The binder covers a largely helical, strongly acidic surface of a DUF5063 domain-containing protein from Bacteroidales. Aspartates and glutamates dominate this surface, with a few aromatic, aliphatic and basic side chains among them. The binder is an 83-residue minibinder whose first helix supplies most of the contacts, while its second helix meets a neighboring patch. All structures and binding outcomes here are predictions from modeled complexes, not measurements.

Target sequence: MDHIYRRDVLDFVTIATEFCKQVEQCSGSERSEFVSVMQRLLPMIYLKATMVEEVEEGIGYVDPAVTEEDYEYIRTQIAAIMRDADDYLDVFVESFRYSDAPVVCTVSESLADVYQALRNMIEAFRREIDEAIEVALFDCLEDFKLRWGQLILGATRAIHELIASGQVDEL

Starting binder sequence: NERRKEQRKKARQLTKLAKWATQMFTRRQKRKRAELQAVGDIGSPEGLAIIQAMIDNHKLYLAEMGAIIEQWEELLASVKADN

Predicted starting complex, target first:
Amino acid sequence: MDHIYRRDVLDFVTIATEFCKQVEQCSGSERSEFVSVMQRLLPMIYLKATMVEEVEEGIGYVDPAVTEEDYEYIRTQIAAIMRDADDYLDVFVESFRYSDAPVVCTVSESLADVYQALRNMIEAFRREIDEAIEVALFDCLEDFKLRWGQLILGATRAIHELIASGQVDEL
Amino acid sequence: NERRKEQRKKARQLTKLAKWATQMFTRRQKRKRAELQAVGDIGSPEGLAIIQAMIDNHKLYLAEMGAIIEQWEELLASVKADN
């Protein structure tokens, strides 16, 4: 089962672990500090995810590690930091096809969704059961293509605009 | 055959997308229900905004499910064409 321990996989898991750690420890952070860190981490996660070569789907099922309580805690901490800059508009979501207007998204929900996907994978690596790691890694990378890849890009663009506009410190 | 494998993969992916759409709808509605319970006057501007947000959550969910239905219809057509 050496494909789950390739350099490209371990590089992805390393940056994903750093993101999850930053988000879990973000309570009380200044907005300027939080977005400065995320401006660097989010593009790196995207890049590393795209660099992982094909992985095998595996056999079985891995229970999610992130509970609904965990998810909501993460979301609320990020929302509290982002405040009035949490909302952004997106047109790269499936629901836009059924609307004449851009969809309102939030950085807090998008990053909590990314956190859920990444933390579930990381927990499988921590348990060191190769068959479970194979399932979890494949699922995380499939979910990247289907969902969180677009979410991480949307959140990155929102953060970029906040920084570029000079509005990071506004209340 | 390879086409059948891709069709099964698409079906699994569509099932995941529906699960996520439902999960997000449930999370958002739970938050708005709590806000509505806490508002003193449902007819206040605050109460009306909460109700509007709940309506918008339903519209978003319908839009997401609509996109998923369209993809299921495409998959069905693809499977029939291969018969």

Each mutant is built on, and compared with, the best design so far, called the template. Edits always refer to the binder.

## Mutant 1: R12E

According to the structural model, R12E greatly decreases binding to the target. In the template, Arg12 on the binder's first helix forms salt bridges with the target's Glu57, in a loop, and Glu142, in a helix. The mutant has no reliable docked position, so its contacts cannot be read. The likely cause is charge reversal, which places a carboxylate between target carboxylates and turns attraction into repulsion.

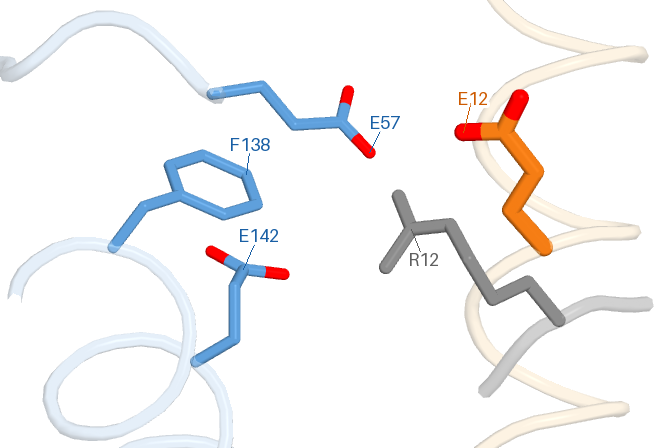
R12E near the target's Glu57, Phe138 and Glu142, with the old side chain in gray, the new one in orange and target residues in blue. Throughout, dashed lines are the polar contacts of just the one model drawn; some don't hold up in repeat predictions, and the text doesn't count them.

## Mutant 2: K9Y and R27W

Together, K9Y and R27W sharply weaken predicted affinity. Both sit on the binder's first helix. Lys9 only grazes the target's Glu142, whereas Arg27 forms salt bridges with the target's Glu68 and Asp113, lies against Tyr71 and hydrogen-bonds to Gln116. The model cannot place the mutant with confidence. Losing the arginine's network is the more plausible cause, but this pair cannot separate the edits.

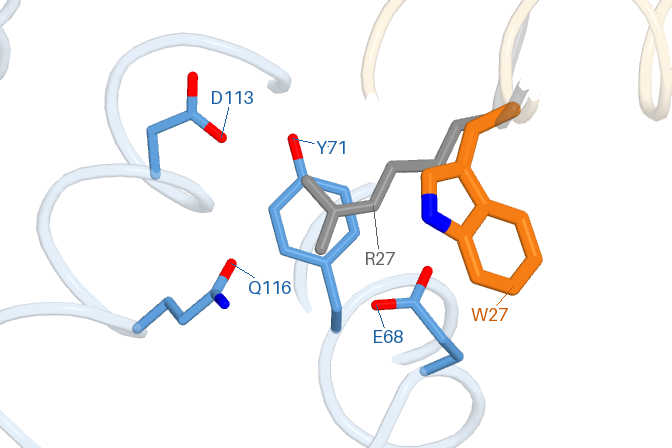
R27W laid onto the template's pose, near the target's Glu68, Tyr71, Asp113 and Gln116.

## Mutant 3: R27K

Under R27K, the binder's computed affinity falls steeply. Lysine keeps the positive charge, yet no trustworthy complex emerges, so charge alone appears insufficient. Arginine ends in a flat guanidinium group that donates hydrogen bonds in several directions and can rest against an aromatic ring. Lysine's shorter reach and compact amine probably cannot serve the target's Glu68, Asp113, Gln116 and Tyr71 at once.

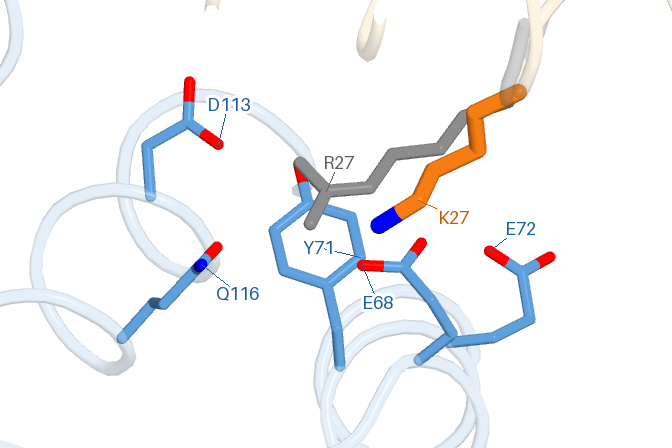
R27K overlaid on the template's pose, with the target's Glu68, Tyr71, Glu72, Asp113 and Gln116.

## Mutant 4: R27Y and E64K

The modeled interaction suffers badly with R27Y and E64K, and the binder's position becomes uncertain. Tyrosine offers a ring and a hydroxyl, but cannot replace Arg27's salt bridges to the target's Glu68 and Asp113. Glu64, on the binder's second helix, only brushes the target's Ser95 in the template. Since changing Arg27 can be enough to cause such a loss, this mutant says little about lysine at position 64.

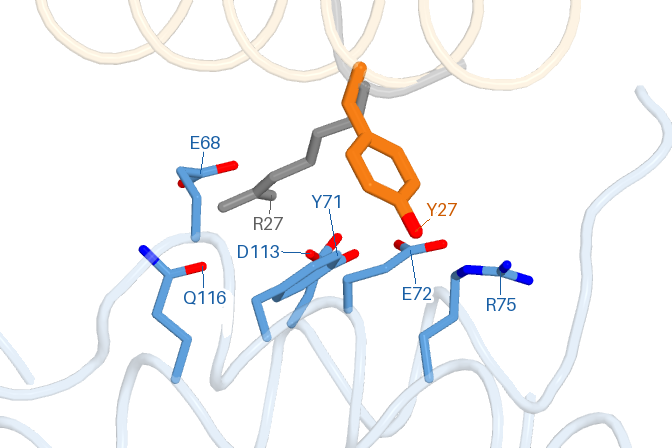
R27Y superimposed on the template's pose, among the target's Glu68, Tyr71, Asp113 and Gln116.

## Mutant 5: E64Q

The model predicts that E64Q increases binding to the target. The binder's Glu64 has only marginal contact with the target's Ser95, and Gln64 has no lasting partner. Elsewhere, the binder's Gln23 loses its hydrogen bond to the target's Glu68, and its Met24 stops packing against Glu109.

These contacts do not explain the gain. One possibility is longer-range electrostatics: glutamine is about the size of glutamate but neutral, so it removes a negative charge near an acidic target. E64Q is carried forward into the template.

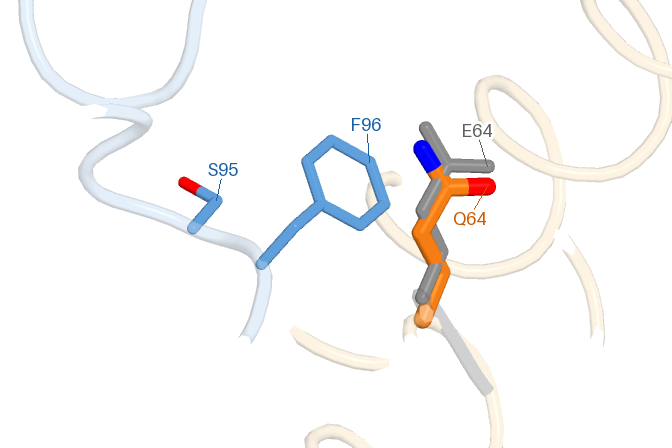
E64Q beside the target's Ser95 and Phe96.

## Mutant 6: R12V and L17M

The pairing of R12V and L17M weakens predicted affinity. Val12 cannot reproduce the arginine's salt bridges to the target's Glu57 and Glu142 and makes no persistent contact. Further along the first helix, Leu17 lightly touches the target's Ser95 and Leu146, while Met17 just reaches Glu94.

The binder's Lys16 also loses its bridges to the target's Glu142 and Asp143, and its Arg28 no longer packs against Glu109, although its Gln71 gains a hydrogen bond to Glu94. Neither edit is isolated, but the milder loss than with R12E fits the idea that removing this charge costs less than reversing it.

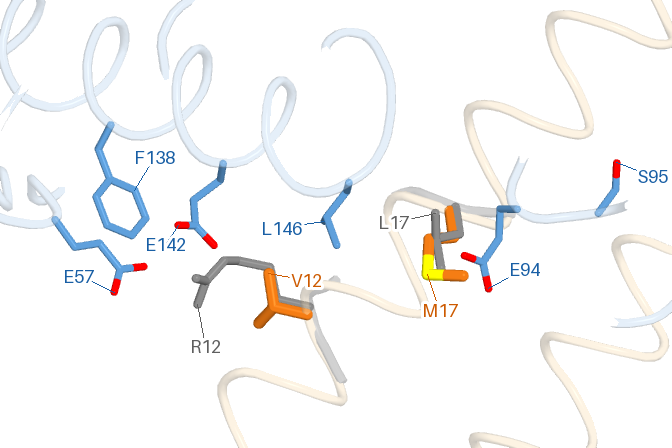
R12V and L17M with the target's Glu57, Glu94, Ser95, Glu142 and Leu146.

## Mutant 7: R27W

With R27W alone, computed affinity drops a long way, and the model finds no convincing placement. Tryptophan could in principle pack against the target's Tyr71, but its bulky, neutral ring is a poor partner for Glu68 and Asp113. On this template, the edit produces a large loss without any help from K9Y.

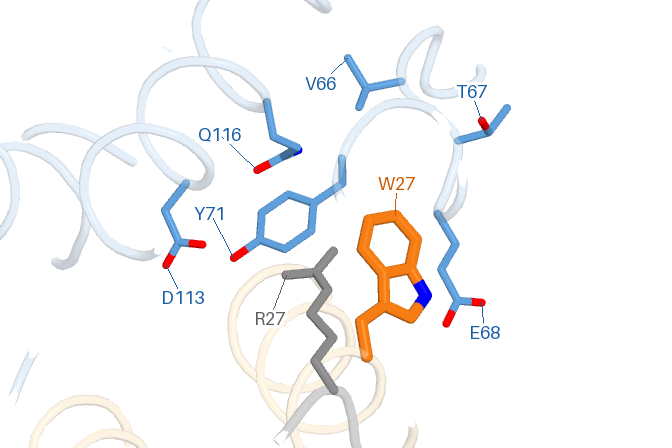
R27W near the target's Glu68, Tyr71, Asp113 and Gln116.

## Mutant 8: A67S

The predicted interaction is essentially unaffected by A67S. Ala67, on the binder's second helix, has no stable contact in the current template, and Ser67 only skims the target's Arg97. Elsewhere, the binder's Leu17 now packs against the target's Phe96, while its Gln71 packs against Arg97 and its Glu74 forms a salt bridge with that arginine. Added contacts need not mean better predicted binding, and the template keeps alanine.

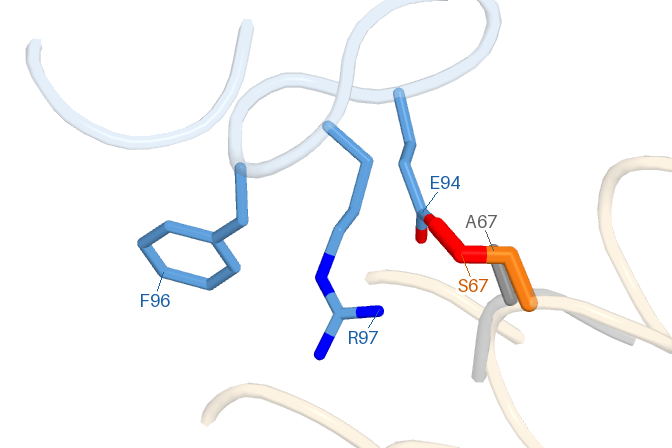
A67S beside the target's Glu94, Phe96 and Arg97.

## Mutant 9: R12E and R27K

In the structural model, R12E with R27K greatly decreases binding. No dependable arrangement of the chains is found. Each edit caused a large predicted loss by itself on the starting design, and the E64Q background does not rescue the pair. Presumably Glu12 repels the target's Glu57 and Glu142, while Lys27 cannot maintain the network around Glu68 and Asp113.

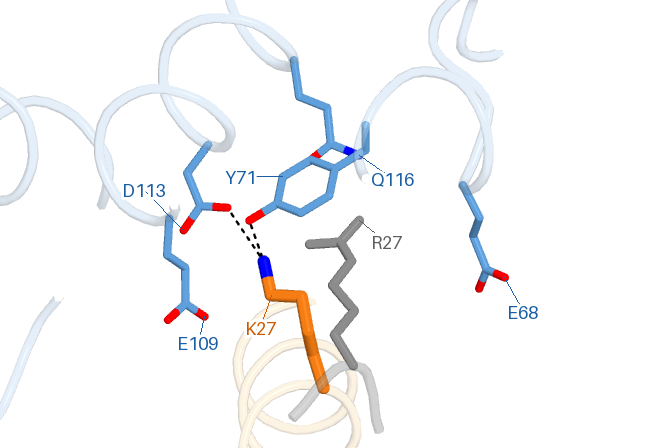
R27K with the target's Glu68, Tyr71, Glu109, Asp113 and Gln116.

## Mutant 10: R27F

R27F severely weakens expected affinity, again leaving the docking unresolved. Phenylalanine has neither a charge for the target's Glu68 and Asp113 nor a side-chain hydrogen-bond donor for Gln116. Taken with the lysine and tryptophan results, this suggests that the site needs arginine's combination of charge, reach and flat shape.

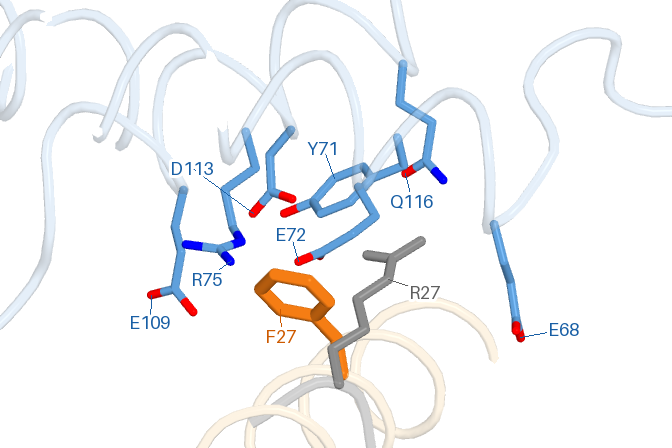
R27F among the target's Glu68, Tyr71, Asp113 and Gln116.

## Mutant 11: E70S

Under E70S, the binder's computed affinity hardly moves. Glu70, on its second helix, forms a salt bridge with the target's Arg97, and the shorter Ser70 has no regular contact. The bridge seems dispensable, perhaps because an ion pair at the edge of an interface competes with water. Removing a negative charge near this target might also offset the loss. The template retains Glu70.

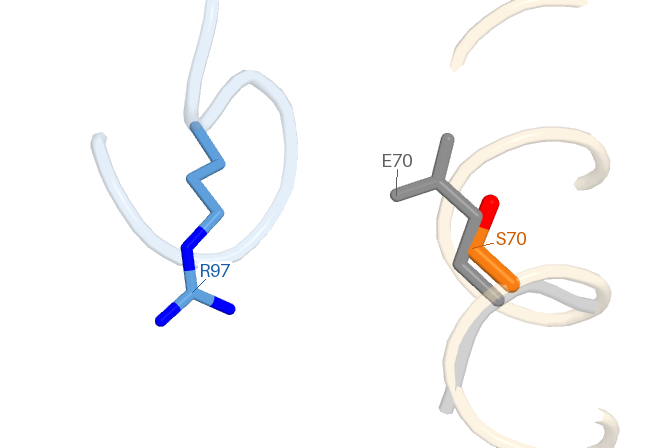
E70S opposite the target's Arg97.

## Mutant 12: K16F

The modeled interaction suffers heavily with K16F. Lys16, on the binder's first helix, bridges the target's Asp139, Glu142 and Asp143, whereas Phe16 holds no consistent contact. The binder's Arg12 trades its bridge with the target's Glu142 for one with Asp139 and gains packing against Glu57, while its Trp20 loses contact with Leu146. A nonpolar ring probably leaves this cluster of carboxylates without its central countercharge, and the neighbors' adjustments do not make up for it.

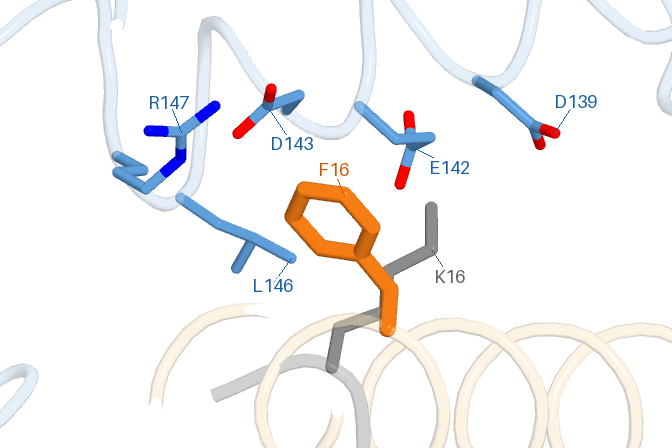
K16F facing the target's Asp139, Glu142, Asp143, Leu146 and Arg147.

## Mutant 13: W20V

According to the model, W20V strongly decreases binding. Trp20, a helical turn beyond Lys16, lies against the target's Asp143, Leu146 and Arg147. The much smaller Val20 only grazes Asp143 and Arg147, and the binder shifts on the surface.

The binder's Arg12 and Lys16 lose their bridges to the target's Glu142, and its Gln13 moves from Leu146 to Phe138. New packing of the binder's Lys9 against Glu57 and Lys16 against Asp139 does not compensate. A broad side chain at position 20 seems to keep the helix seated, and hydrophobicity alone is not enough.

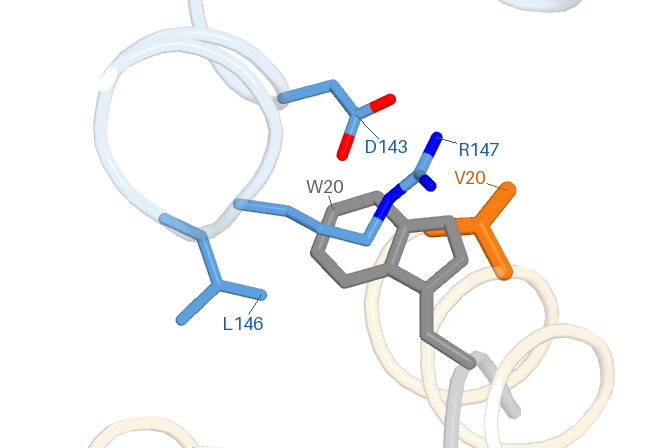
W20V with the target's Asp143, Leu146 and Arg147.

## Mutant 14: L17I

L17I leaves predicted affinity about as it is. The binder's Leu17 has only slight contact with the target's Ser95 and Leu146, and Ile17 has none that persists. Moving the branch point of this hydrophobic side chain probably matters little because it contributes little in this template. Leucine stays.

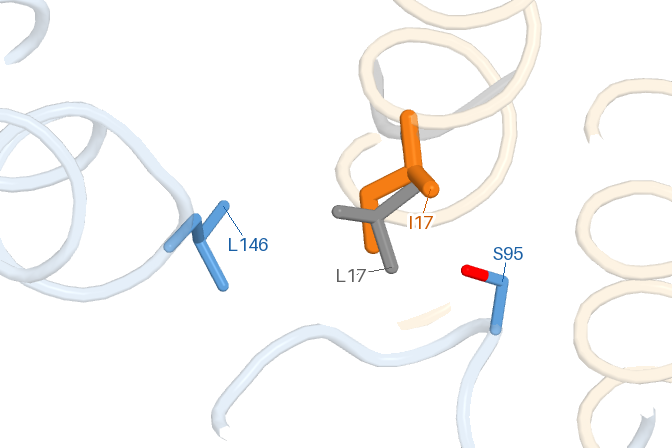
L17I near the target's Ser95 and Leu146.

## Mutant 15: W20F and M24K

With W20F and M24K, the binder's computed affinity rises. Phe20 preserves the tryptophan's packing against the target's Asp143, Leu146 and Arg147. One turn along the helix, Met24 has only a glancing contact with Arg147, whereas Lys24 forms salt bridges with the target's Glu109 and Asp113. The binder's Lys16 also gains packing against Glu142 and Leu146, and its Leu17 against Leu146.

The lysine may supply a missing countercharge, and the smaller ring may let the helix settle closer. Neither edit is tested alone, so the gain belongs to the pair, and both enter the template.

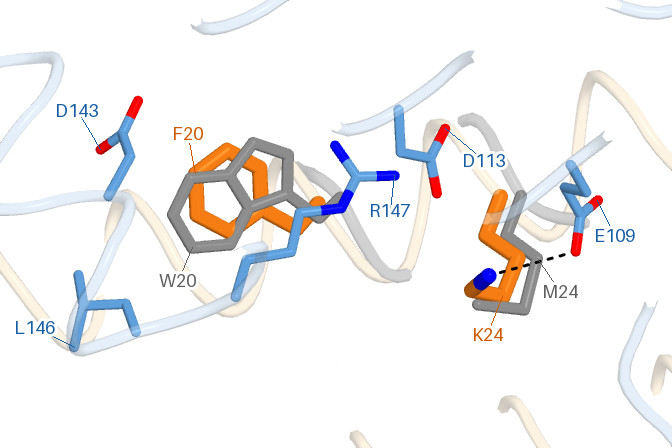
W20F and M24K with the target's Glu109, Asp113, Asp143, Leu146 and Arg147.

## Mutant 16: K24R

The predicted interaction is practically unchanged by K24R. The binder's Arg24 keeps the salt bridges to the target's Glu109 and Asp113 and adds packing against Glu109, but comes close to the positively charged Arg147. These effects may cancel. Unlike position 27, this site appears to accept either basic residue, and the template keeps lysine.

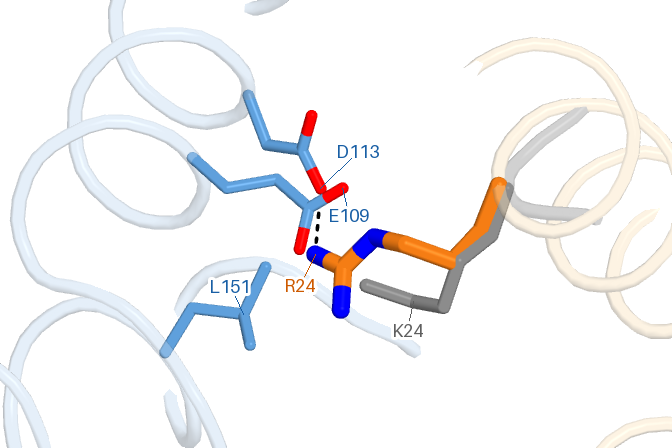
K24R near the target's Glu109, Asp113 and Leu151.

## What this target wants from a binder

The best design overall is mutant 15, which carries W20F, M24K and E64Q. Its interface is modeled with confidence, and its predicted binding is far better than that of the starting design.

Final binder sequence: NERRKEQRKKARQLTKLAKFATQKFTRRQKRKRAELQAVGDIGSPEGLAIIQAMIDNHKLYLAQMGAIIEQWEELLASVKADN

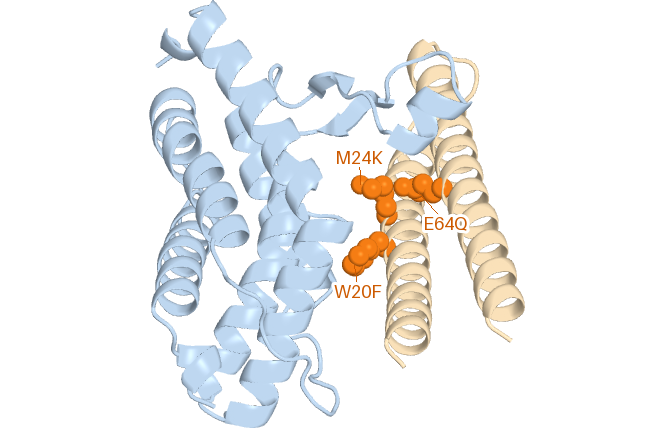
The whole final complex, with the target in pale blue, the binder in pale orange and side chains that differ from the start as orange spheres.

The predictions favor a first helix that presents positive charges along the target's acidic surface. The binder's Arg12 pairs with the target's Glu57 and Glu142, and its Lys16 with Asp139, Glu142 and Asp143. Position 27 calls for arginine specifically, engaging the target's Glu68, Tyr71, Asp113 and Gln116. Position 24 takes lysine or arginine opposite Glu109 and Asp113. The binder's Arg28 and Arg31 also bridge to Glu109, and Arg31 to Glu72, though neither position is varied.

Among these charges, the predictions favor an aromatic ring at position 20, phenylalanine or tryptophan, covering the target's Asp143, Leu146 and Arg147. The second helix appears more forgiving: it tolerates serine at position 67 or 70, and neutral glutamine is preferred to glutamate at 64. The changes to avoid, on these predictions, are removing or reversing the charge at position 12, putting a nonpolar ring at 16, shrinking 20 to valine, and replacing Arg27, even with lysine.